The site on the bacterial DNA-binding protein HU-beta poses a mixed chemical problem. It spreads phenylalanines, leucines and valines across helices and strands, with lysines and arginines nearby, so a binder has to cover greasy surface without stranding charged groups away from water. The binder here is a 64-residue, three-helix minibinder. All structures and outcomes below are computed predictions, not measurements.

Target sequence: MNKGEFVEALADRLDVSRAQADRALSAVLDIIAEQLAEGGKVAFTGFGSFEVSERAARTGRNPQTGATIEIAASSVPKFTAGATLKAAVNK

Starting binder: SEALKRALKEFVEDMEEFNRRTDNGEEERPLATFLSITRRLLAFLFRNGIASPQEAVAKLVAEQ

In silico complex, binder last:
């Protein structure tokens, strides 16, 4: 399902405009992105947390060719699943 | 419901693969990919009237 199809279905189910459904989804994603940009964390007890992982500059390699590549220092997003979620999806 | 379990499982699996790719330097646009995976779960939750990821987990646990 693409974004347009999702937004239309959501608007129909909630009896709201497509624009309202799209704004709600975008707002949630924007809040998460803003928290991560500030080095913050968005946590949902039982589900997990959206956080930032700091990566030092390092070398990696292309697993197909073995070529060495340089990876700049960076802050990358990471999701850590909570124990309840992990257990529930593996039962 | 099977659909809820599958949506949550796929989200966890996609995030684990994302973490592996970023650890190996394979992910060109990590934030965009991260948000795309998240968007798919939130779209499912909204379509099914589930107000939060916490509610989704609670609902799956109650169904088991």
């Amino acid at each position: 399902m693409n974004k347009g199809e999702f937004v239309e279905a959501l608007a129909d189910r909630l009896d709201v405009s497509r624009a309202q459904a799209d704004r709600a989804l975008s707002a949630v994603l924007d809040i998460i992105a803003e928290q991560l940009a500030e080095g913050g964390k968005v946590a949902f007890t039982g589900f997990g947390s959206f956080e930032v992982s700091e990566r030092a500059a390092r070398t990696g390699r292309n697993p197909q060719t073995g070529a060495t590549i340089e990876i700049a220092a960076s802050s990358v997003p990471k999701f850590t699943a909570g124990a309840t979620l992990k257990a529930a999806v593996n039962k | 419901s099977e659909a809820l379990k599958r949506a949550l499982k796929e989200f966890v699996e996609d995030m684990e693969e994302f973490n592996r790719r970023t650890d190996n330097g394979e992910e060109e646009r990590p934030l965009a990919t991260f948000l795309s995976i998240t968007r798919r779960l939130l779209a499912f939750l909204f379509r099914n009237g589930i107000a939060s990821p916490q509610e989704a987990v609670a609902k799956l646990v109650a169904e088991q």

Edited residues always belong to the binder, and each mutant is built on the running best, initially the starting design.

## Mutant 1: positions 43 and 46

Helix 2 gets valine in place of Ala43 and glutamine in place of Phe46. Both old residues touch target Phe6, and Phe46 also reaches Leu10 and Leu25. Predicted affinity is diminished versus the running best. No reliable bound structure emerges. Lost hydrophobic cover or crowding by valine could be responsible.

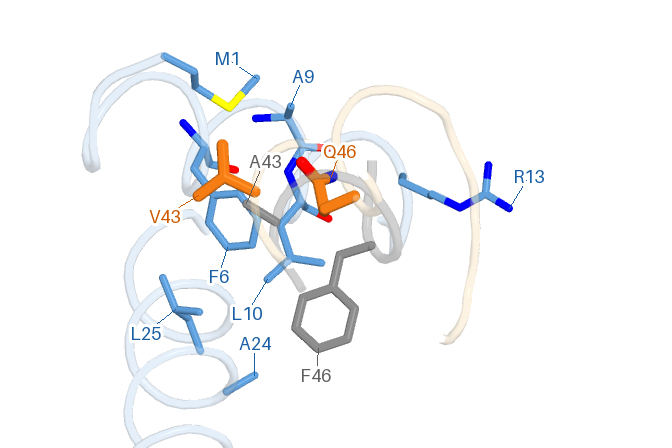
Glutamine in place of Phe46 and valine in place of Ala43, with old side chains gray, new ones orange, and target residues including Phe6, Leu10 and Leu25 blue. In every panel, a dashed line is a polar contact in that particular model; only those that persist from model to model count as bonds in the text.

## Mutant 2: positions 11 and 23

Helix 1 gets isoleucine in place of Phe11 and alanine in place of Asp23. Phe11 sits against target Phe47, Phe50 and Phe79, while Asp23 makes a salt bridge with Arg55 and a backbone hydrogen bond to Arg58. If these edits are introduced, the predicted verdict for binding is severe impairment. The binder cannot be placed with confidence, plausibly because aromatic packing and a charge pair disappear together.

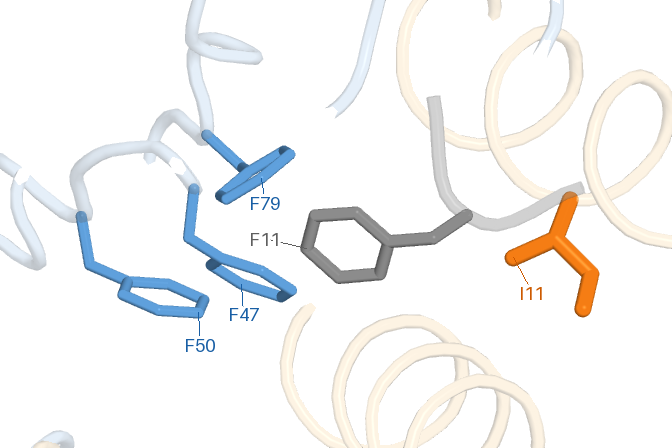
Isoleucine in place of Phe11, beside target Phe47, Phe50 and Phe79.

## Mutant 3: positions 11 and 61

Isoleucine in place of Phe11, at the same aromatic cluster, now comes with arginine in place of Val61, a helix 3 residue that grazes target Thr84 and Ala88. Under these edits, computed affinity goes down sharply, and the binding geometry is uncertain. Suspicion falls on the shared isoleucine, which cannot mimic a flat ring, though it is never tested alone.

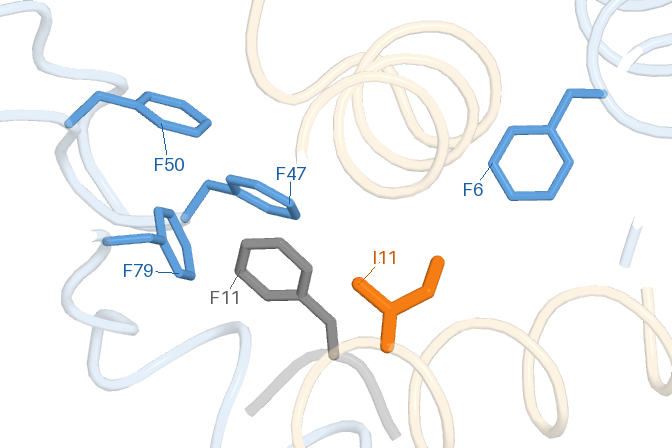
Isoleucine in place of Phe11, with target Phe6, Phe47, Phe50 and Phe79.

## Mutant 4: positions 41 and 46

Helix 2 gets tyrosine in place of Leu41, which rests on target Phe47, and isoleucine in place of Phe46, which covers target Phe6, Leu10 and Leu25. The modelled outcome for engagement of the target is a large loss. There is no dependable complex to inspect, but tyrosine may be too bulky or polar for leucine's space.

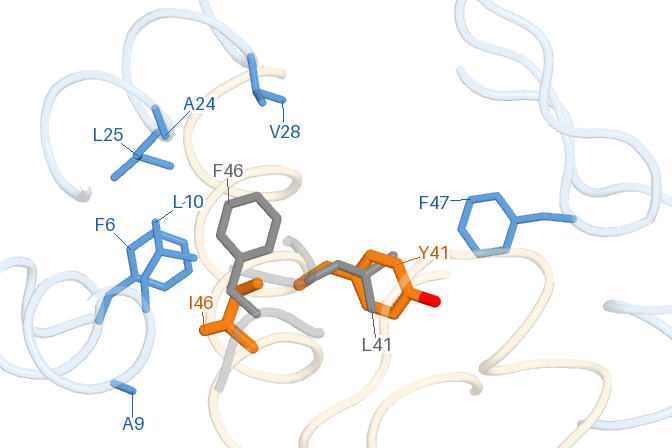
Isoleucine in place of Phe46 and tyrosine in place of Leu41, near target Phe6, Leu25 and Phe47.

## Mutant 5: positions 19 and 54

The edits are leucine in place of Asn19 in helix 1 and leucine in place of Gln54 in helix 3. Asn19 brushes target Lys78 and Phe79, and Gln54 lies against target Phe44. When you put both into the binder, predicted affinity falls steeply. No convincing bound arrangement appears. One or both positions may need a polar group, since leucine's side chain cannot hydrogen-bond to nearby target backbone.

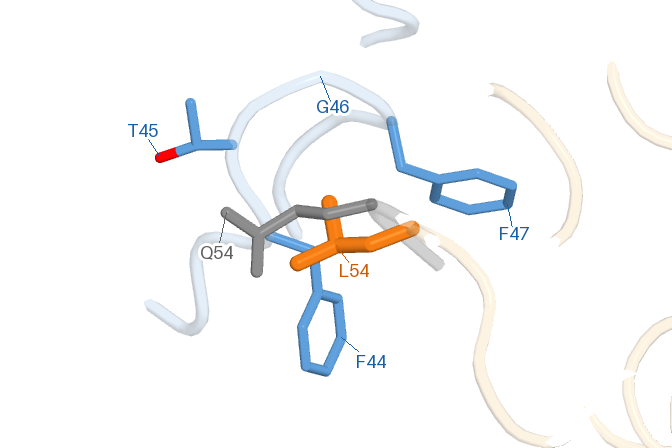
Leucine in place of Gln54, beside target Phe44, Thr45, Gly46 and Phe47.

## Mutant 6: positions 38 and 53

This mutant has isoleucine in place of Thr38 in helix 2 and leucine in place of Pro53 in helix 3. Thr38 touches target Leu29 and Phe50, and Pro53 touches target Phe44 and Phe47. According to the structural model, binding is about unaffected, and the edits are not kept.

Ile38 trades target Leu29 for Ile32, Leu53 adds target Phe50, and binder Gln54 gains a hydrogen bond to the target's Thr45 backbone. Binder Leu42 and Phe46 lose some packing, so gains and losses may cancel.

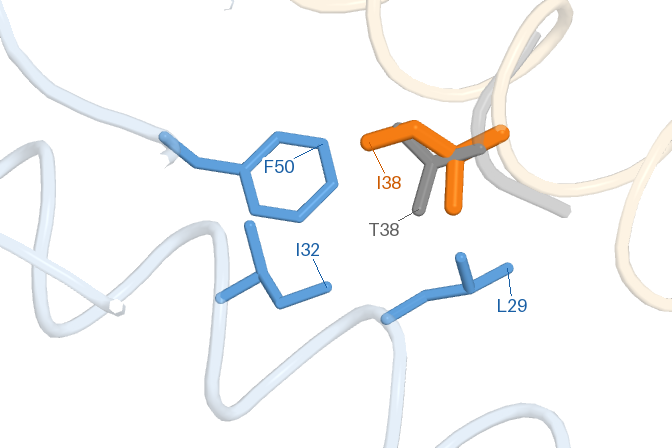
Isoleucine in place of Thr38, with target Leu29, Ile32 and Phe50.

## Mutant 7: positions 43 and 57

Here we have glutamate in place of Ala43, next to target Phe6, and arginine in place of Val57, which nestles from helix 3 among target Gly46, Phe47, Thr84 and Leu85. Expected affinity is greatly diminished versus the running best. The complex is unresolved, but forcing a long, charged side chain into valine's largely nonpolar niche is a likely cost, and glutamate may add to it.

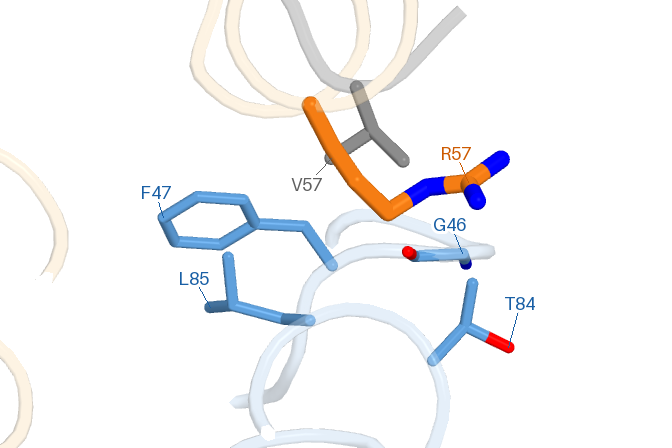
Arginine in place of Val57, among target Gly46, Phe47, Thr84 and Leu85.

## Mutant 8: positions 18 and 44

The binder gets histidine in place of Phe18, which leans from helix 1 on target Pro77, and methionine in place of Phe44, which skims target Phe6 from helix 2. With these introduced, the computed verdict for binding is impairment.

His18 hydrogen-bonds to the Pro77 backbone, Met44 makes no lasting contact, and binder Leu42 and Phe46 lose some packing. The new bond apparently does not repay what the pair gives up.

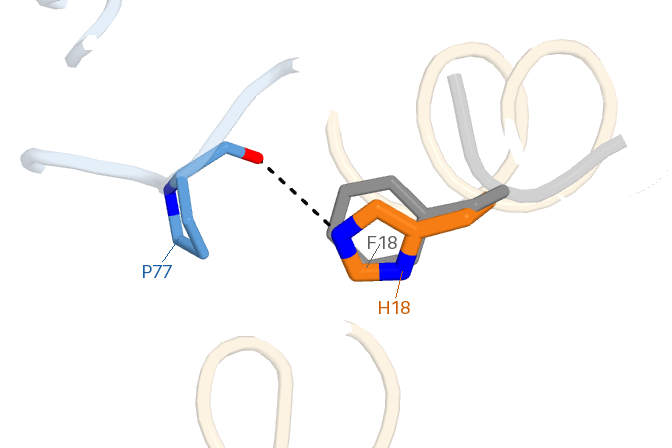
Histidine in place of Phe18, beside target Pro77.

## Mutant 9: positions 34 and 54

The edits are alanine in place of Phe34 in helix 2 and glutamate in place of Gln54. Phe34 spans target Leu36, Phe50, Pro77, Lys78 and Phe79, while Gln54 meets target Phe44. Under these edits, predicted affinity goes up, and this becomes the running best.

Ala34 has no stable contact, whereas Glu54 keeps Phe44, touches target Thr45 and hydrogen-bonds to its backbone. Elsewhere, binder Glu16 forms a salt bridge with target Lys86, and binder Leu35 and Arg47 reach target Ala33 and Phe6, respectively. Removing the ring may let the helices settle differently, but neither edit can take sole credit.

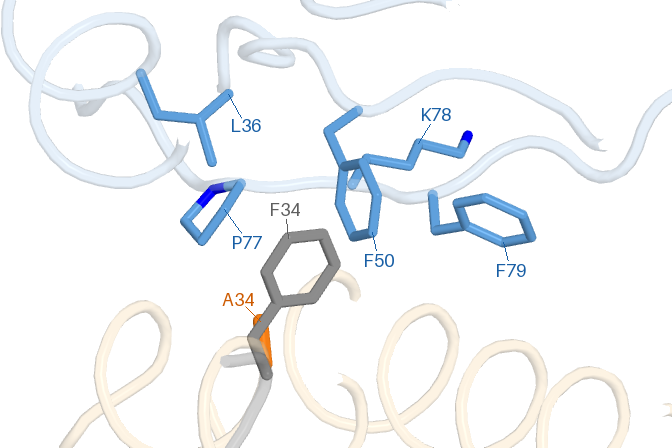
Alanine in place of Phe34, with target Leu36, Phe50, Pro77, Lys78 and Phe79.

## Mutant 10: positions 12 and 34

Next come leucine in place of Val12, which touches target Ala81 and Leu85 from helix 1, and methionine in place of Ala34, which has no steady partner. The modelled outcome for engagement is an improvement, and both edits carry forward.

Leu12 shifts to target Lys86, whose salt bridge with binder Glu16 is lost. Met34 reaches target Phe50, Pro77, Lys78 and Phe79. Its flexible chain may refill the space more comfortably than a rigid ring, although leucine could contribute too.

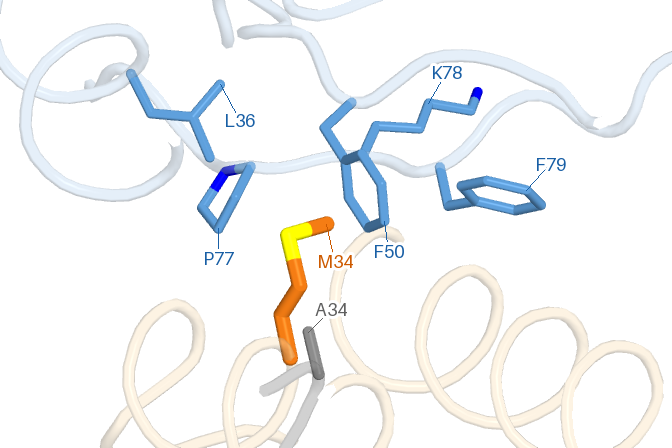
Methionine in place of Ala34, facing target Phe50, Pro77, Lys78 and Phe79.

## Mutant 11: positions 8 and 46

This mutant has phenylalanine in place of Leu8 in helix 1 and methionine in place of Phe46. Leu8 touches target Phe47 and Leu85, and Phe46 now lies on target Ala21, Ala24 and Leu25. When you put these in, computed affinity falls.

Phe8 adds target Val89, and Met46 moves to target Phe6 and Leu10. Binder Asp23 loses its salt bridge, and binder Arg39 approaches the like-charged target Lys3. That repulsion might matter, but another is relieved, so the contacts give no clear explanation.

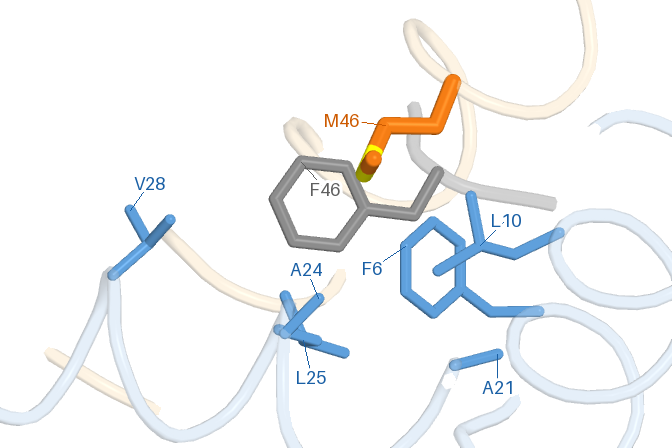
Methionine in place of Phe46, with target Phe6, Leu10, Ala21, Ala24 and Leu25.

## Mutant 12: position 46

The only edit is arginine in place of Phe46, the ring on target Ala21, Ala24 and Leu25. According to the structural model, it increases binding, making this the running best.

Arg46 keeps only Ala21. Binder Leu42 regains target Leu29, and binder Arg47 no longer sits near target Arg18, although the Asp23 salt bridge goes. Arginine may suit an interface edge, where its stem can pack while its charge stays in water. The credit belongs to this edit, even if the effect is indirect.

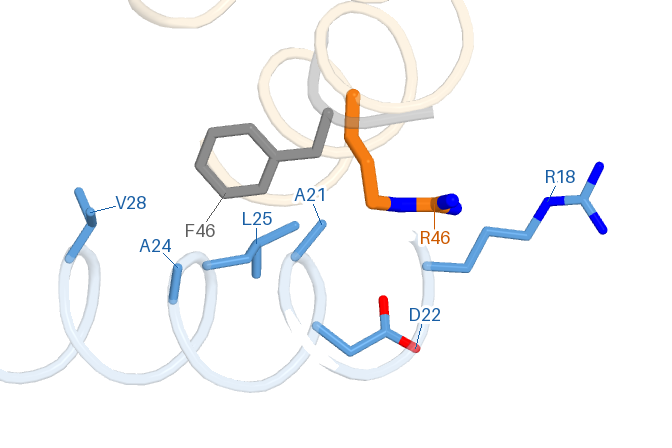
Arginine in place of Phe46, near target Arg18, Ala21, Asp22 and Leu25.

## Mutant 13: positions 12 and 43

The binder gets valine in place of Leu12, which touches target Lys86, and arginine in place of Ala43, now only grazing target Leu25. Predicted affinity is roughly retained, and the running best stands.

Val12 returns to target Ala81 and Leu85, and Arg43 lies against Leu25. Unless the edits offset each other, this suggests that methionine mattered more than leucine in mutant 10.

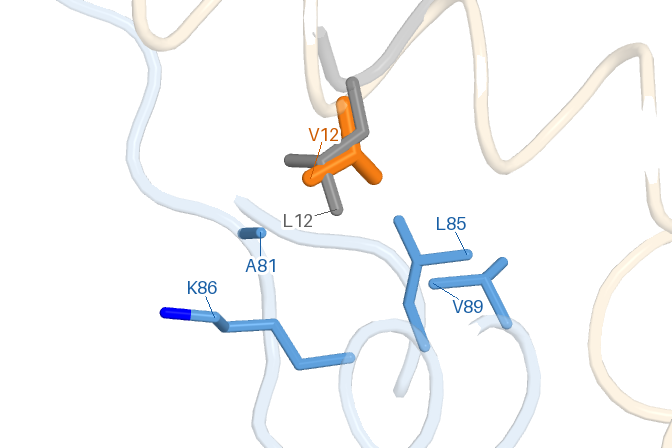
Valine in place of Leu12, with target Ala81, Leu85, Lys86 and Val89.

## Mutant 14: positions 5 and 30

The edits are valine in place of Lys5 in helix 1 and tyrosine in place of Pro30 in helix 2. Lys5 touches target Val89 and hydrogen-bonds to the Lys91 backbone, while Pro30 meets target Pro77. If both are introduced, the expected verdict for binding is heavy impairment. No trustworthy placement results. Valine lacks lysine's reach and amino group, and tyrosine may crowd the target's strand.

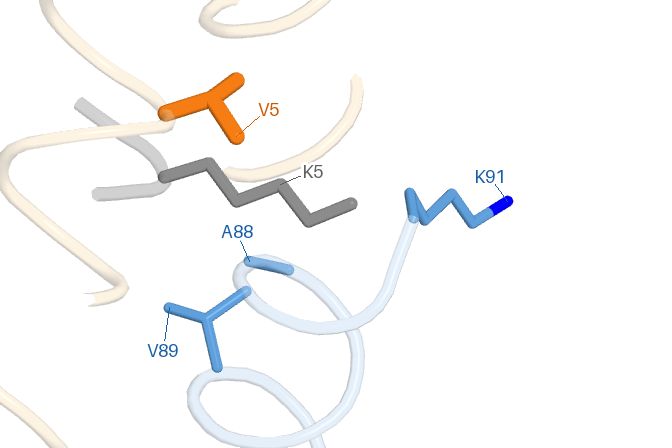
Valine in place of Lys5, beside target Ala88, Val89 and Lys91.

## Mutant 15: position 28

This is aspartate in place of Glu28, a loop residue with no persistent target contact. Under this edit, modelled affinity holds about steady, and it is not kept. Asp28 also stays clear of the target, though binder Thr22 loses touch with target Val76. Keeping the same charge away from the interface probably changes little.

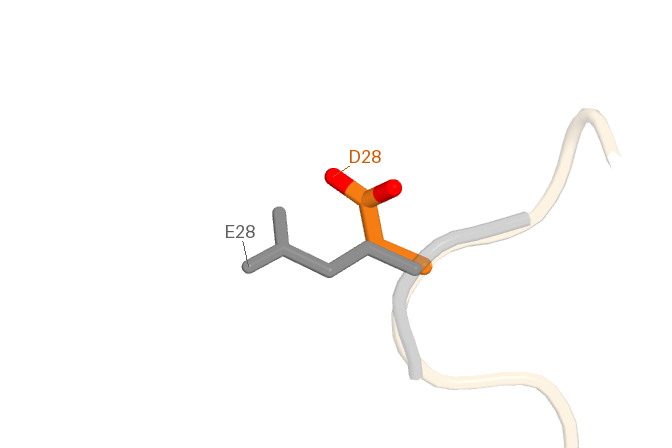
Aspartate in place of Glu28, with no target residue close enough to draw.

## Mutant 16: position 34

The edit is tyrosine in place of Met34, which contacts target Phe50, Pro77, Lys78 and Phe79. The predicted outcome for engagement is a loss.

Tyr34 keeps those partners, adds target Leu36 and hydrogen-bonds to the Lys78 backbone. However, binder Leu31 loses target Ala33, and binder Leu35 loses target Leu29 and Ile32. As may be true of the original phenylalanine, the ring seems to gain contacts at its neighbours' expense.

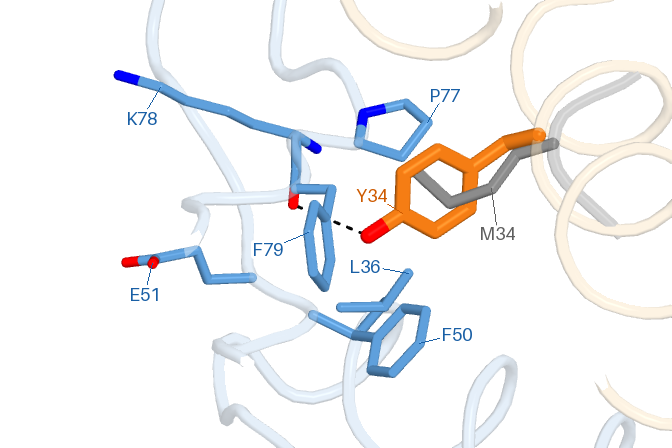
Tyrosine in place of Met34, among target Leu36, Phe50, Pro77, Lys78 and Phe79.

## Mutant 17: positions 35 and 54

This mutant has phenylalanine in place of Leu35, which touches target Leu29 and Ile32 from helix 2, and glycine in place of Glu54, which contacts target Phe44 and hydrogen-bonds to Thr45. When you put these in, predicted affinity falls sharply. The model offers no firm bound structure. Glycine removes a contacting side chain and may loosen helix 3, while phenylalanine may overfill its site.

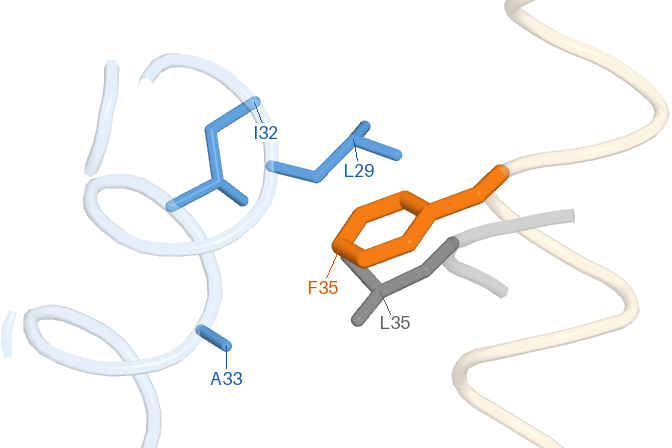
Phenylalanine in place of Leu35, beside target Leu29, Ile32 and Ala33.

## What this target wants

The overall best is mutant 12, predicted to bind far better than the start. It carries leucine in place of Val12, methionine in place of Phe34, arginine in place of Phe46 and glutamate in place of Gln54.

Final binder: SEALKRALKEFLEDMEEFNRRTDNGEEERPLATMLSITRRLLAFLRRNGIASPEEAVAKLVAEQ

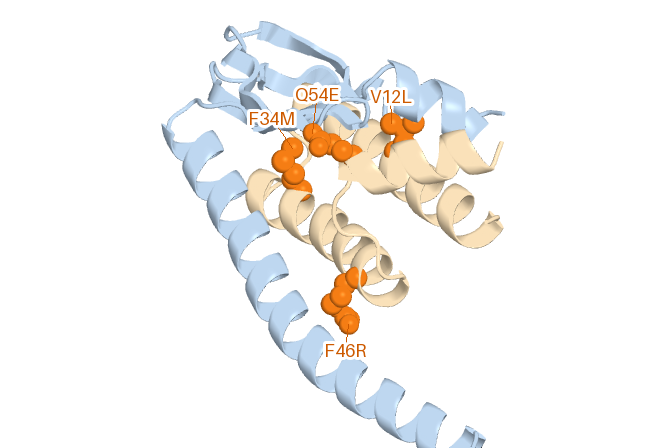
The whole final complex, with the target pale blue, the binder pale orange and side chains that differ from the start as orange spheres.

The predictions favor a hydrophobic centre. Binder Leu8, Phe11, Leu41, Pro53 and Val57 surround target Phe47, while binder Leu35, Thr38 and Leu42 cover the target helix around Leu29. Binder Phe18 and Pro30 meet target Pro77. Position 34 appears best served by flexible methionine, and position 12 seems to accept leucine or valine.

Around that centre, they favor polar side chains: binder Lys5, Asn19 and Glu54 hydrogen-bond to the target backbone, and arginine beats phenylalanine at position 46.

They argue against an aromatic ring at binder position 34, however well it seems to pack. With less certainty, because the edits come in pairs, they also discourage removing the rings at 11 and 18, putting rings at 35 or 41, burying a charge at 57, and stripping polar groups from 5, 19 or 54.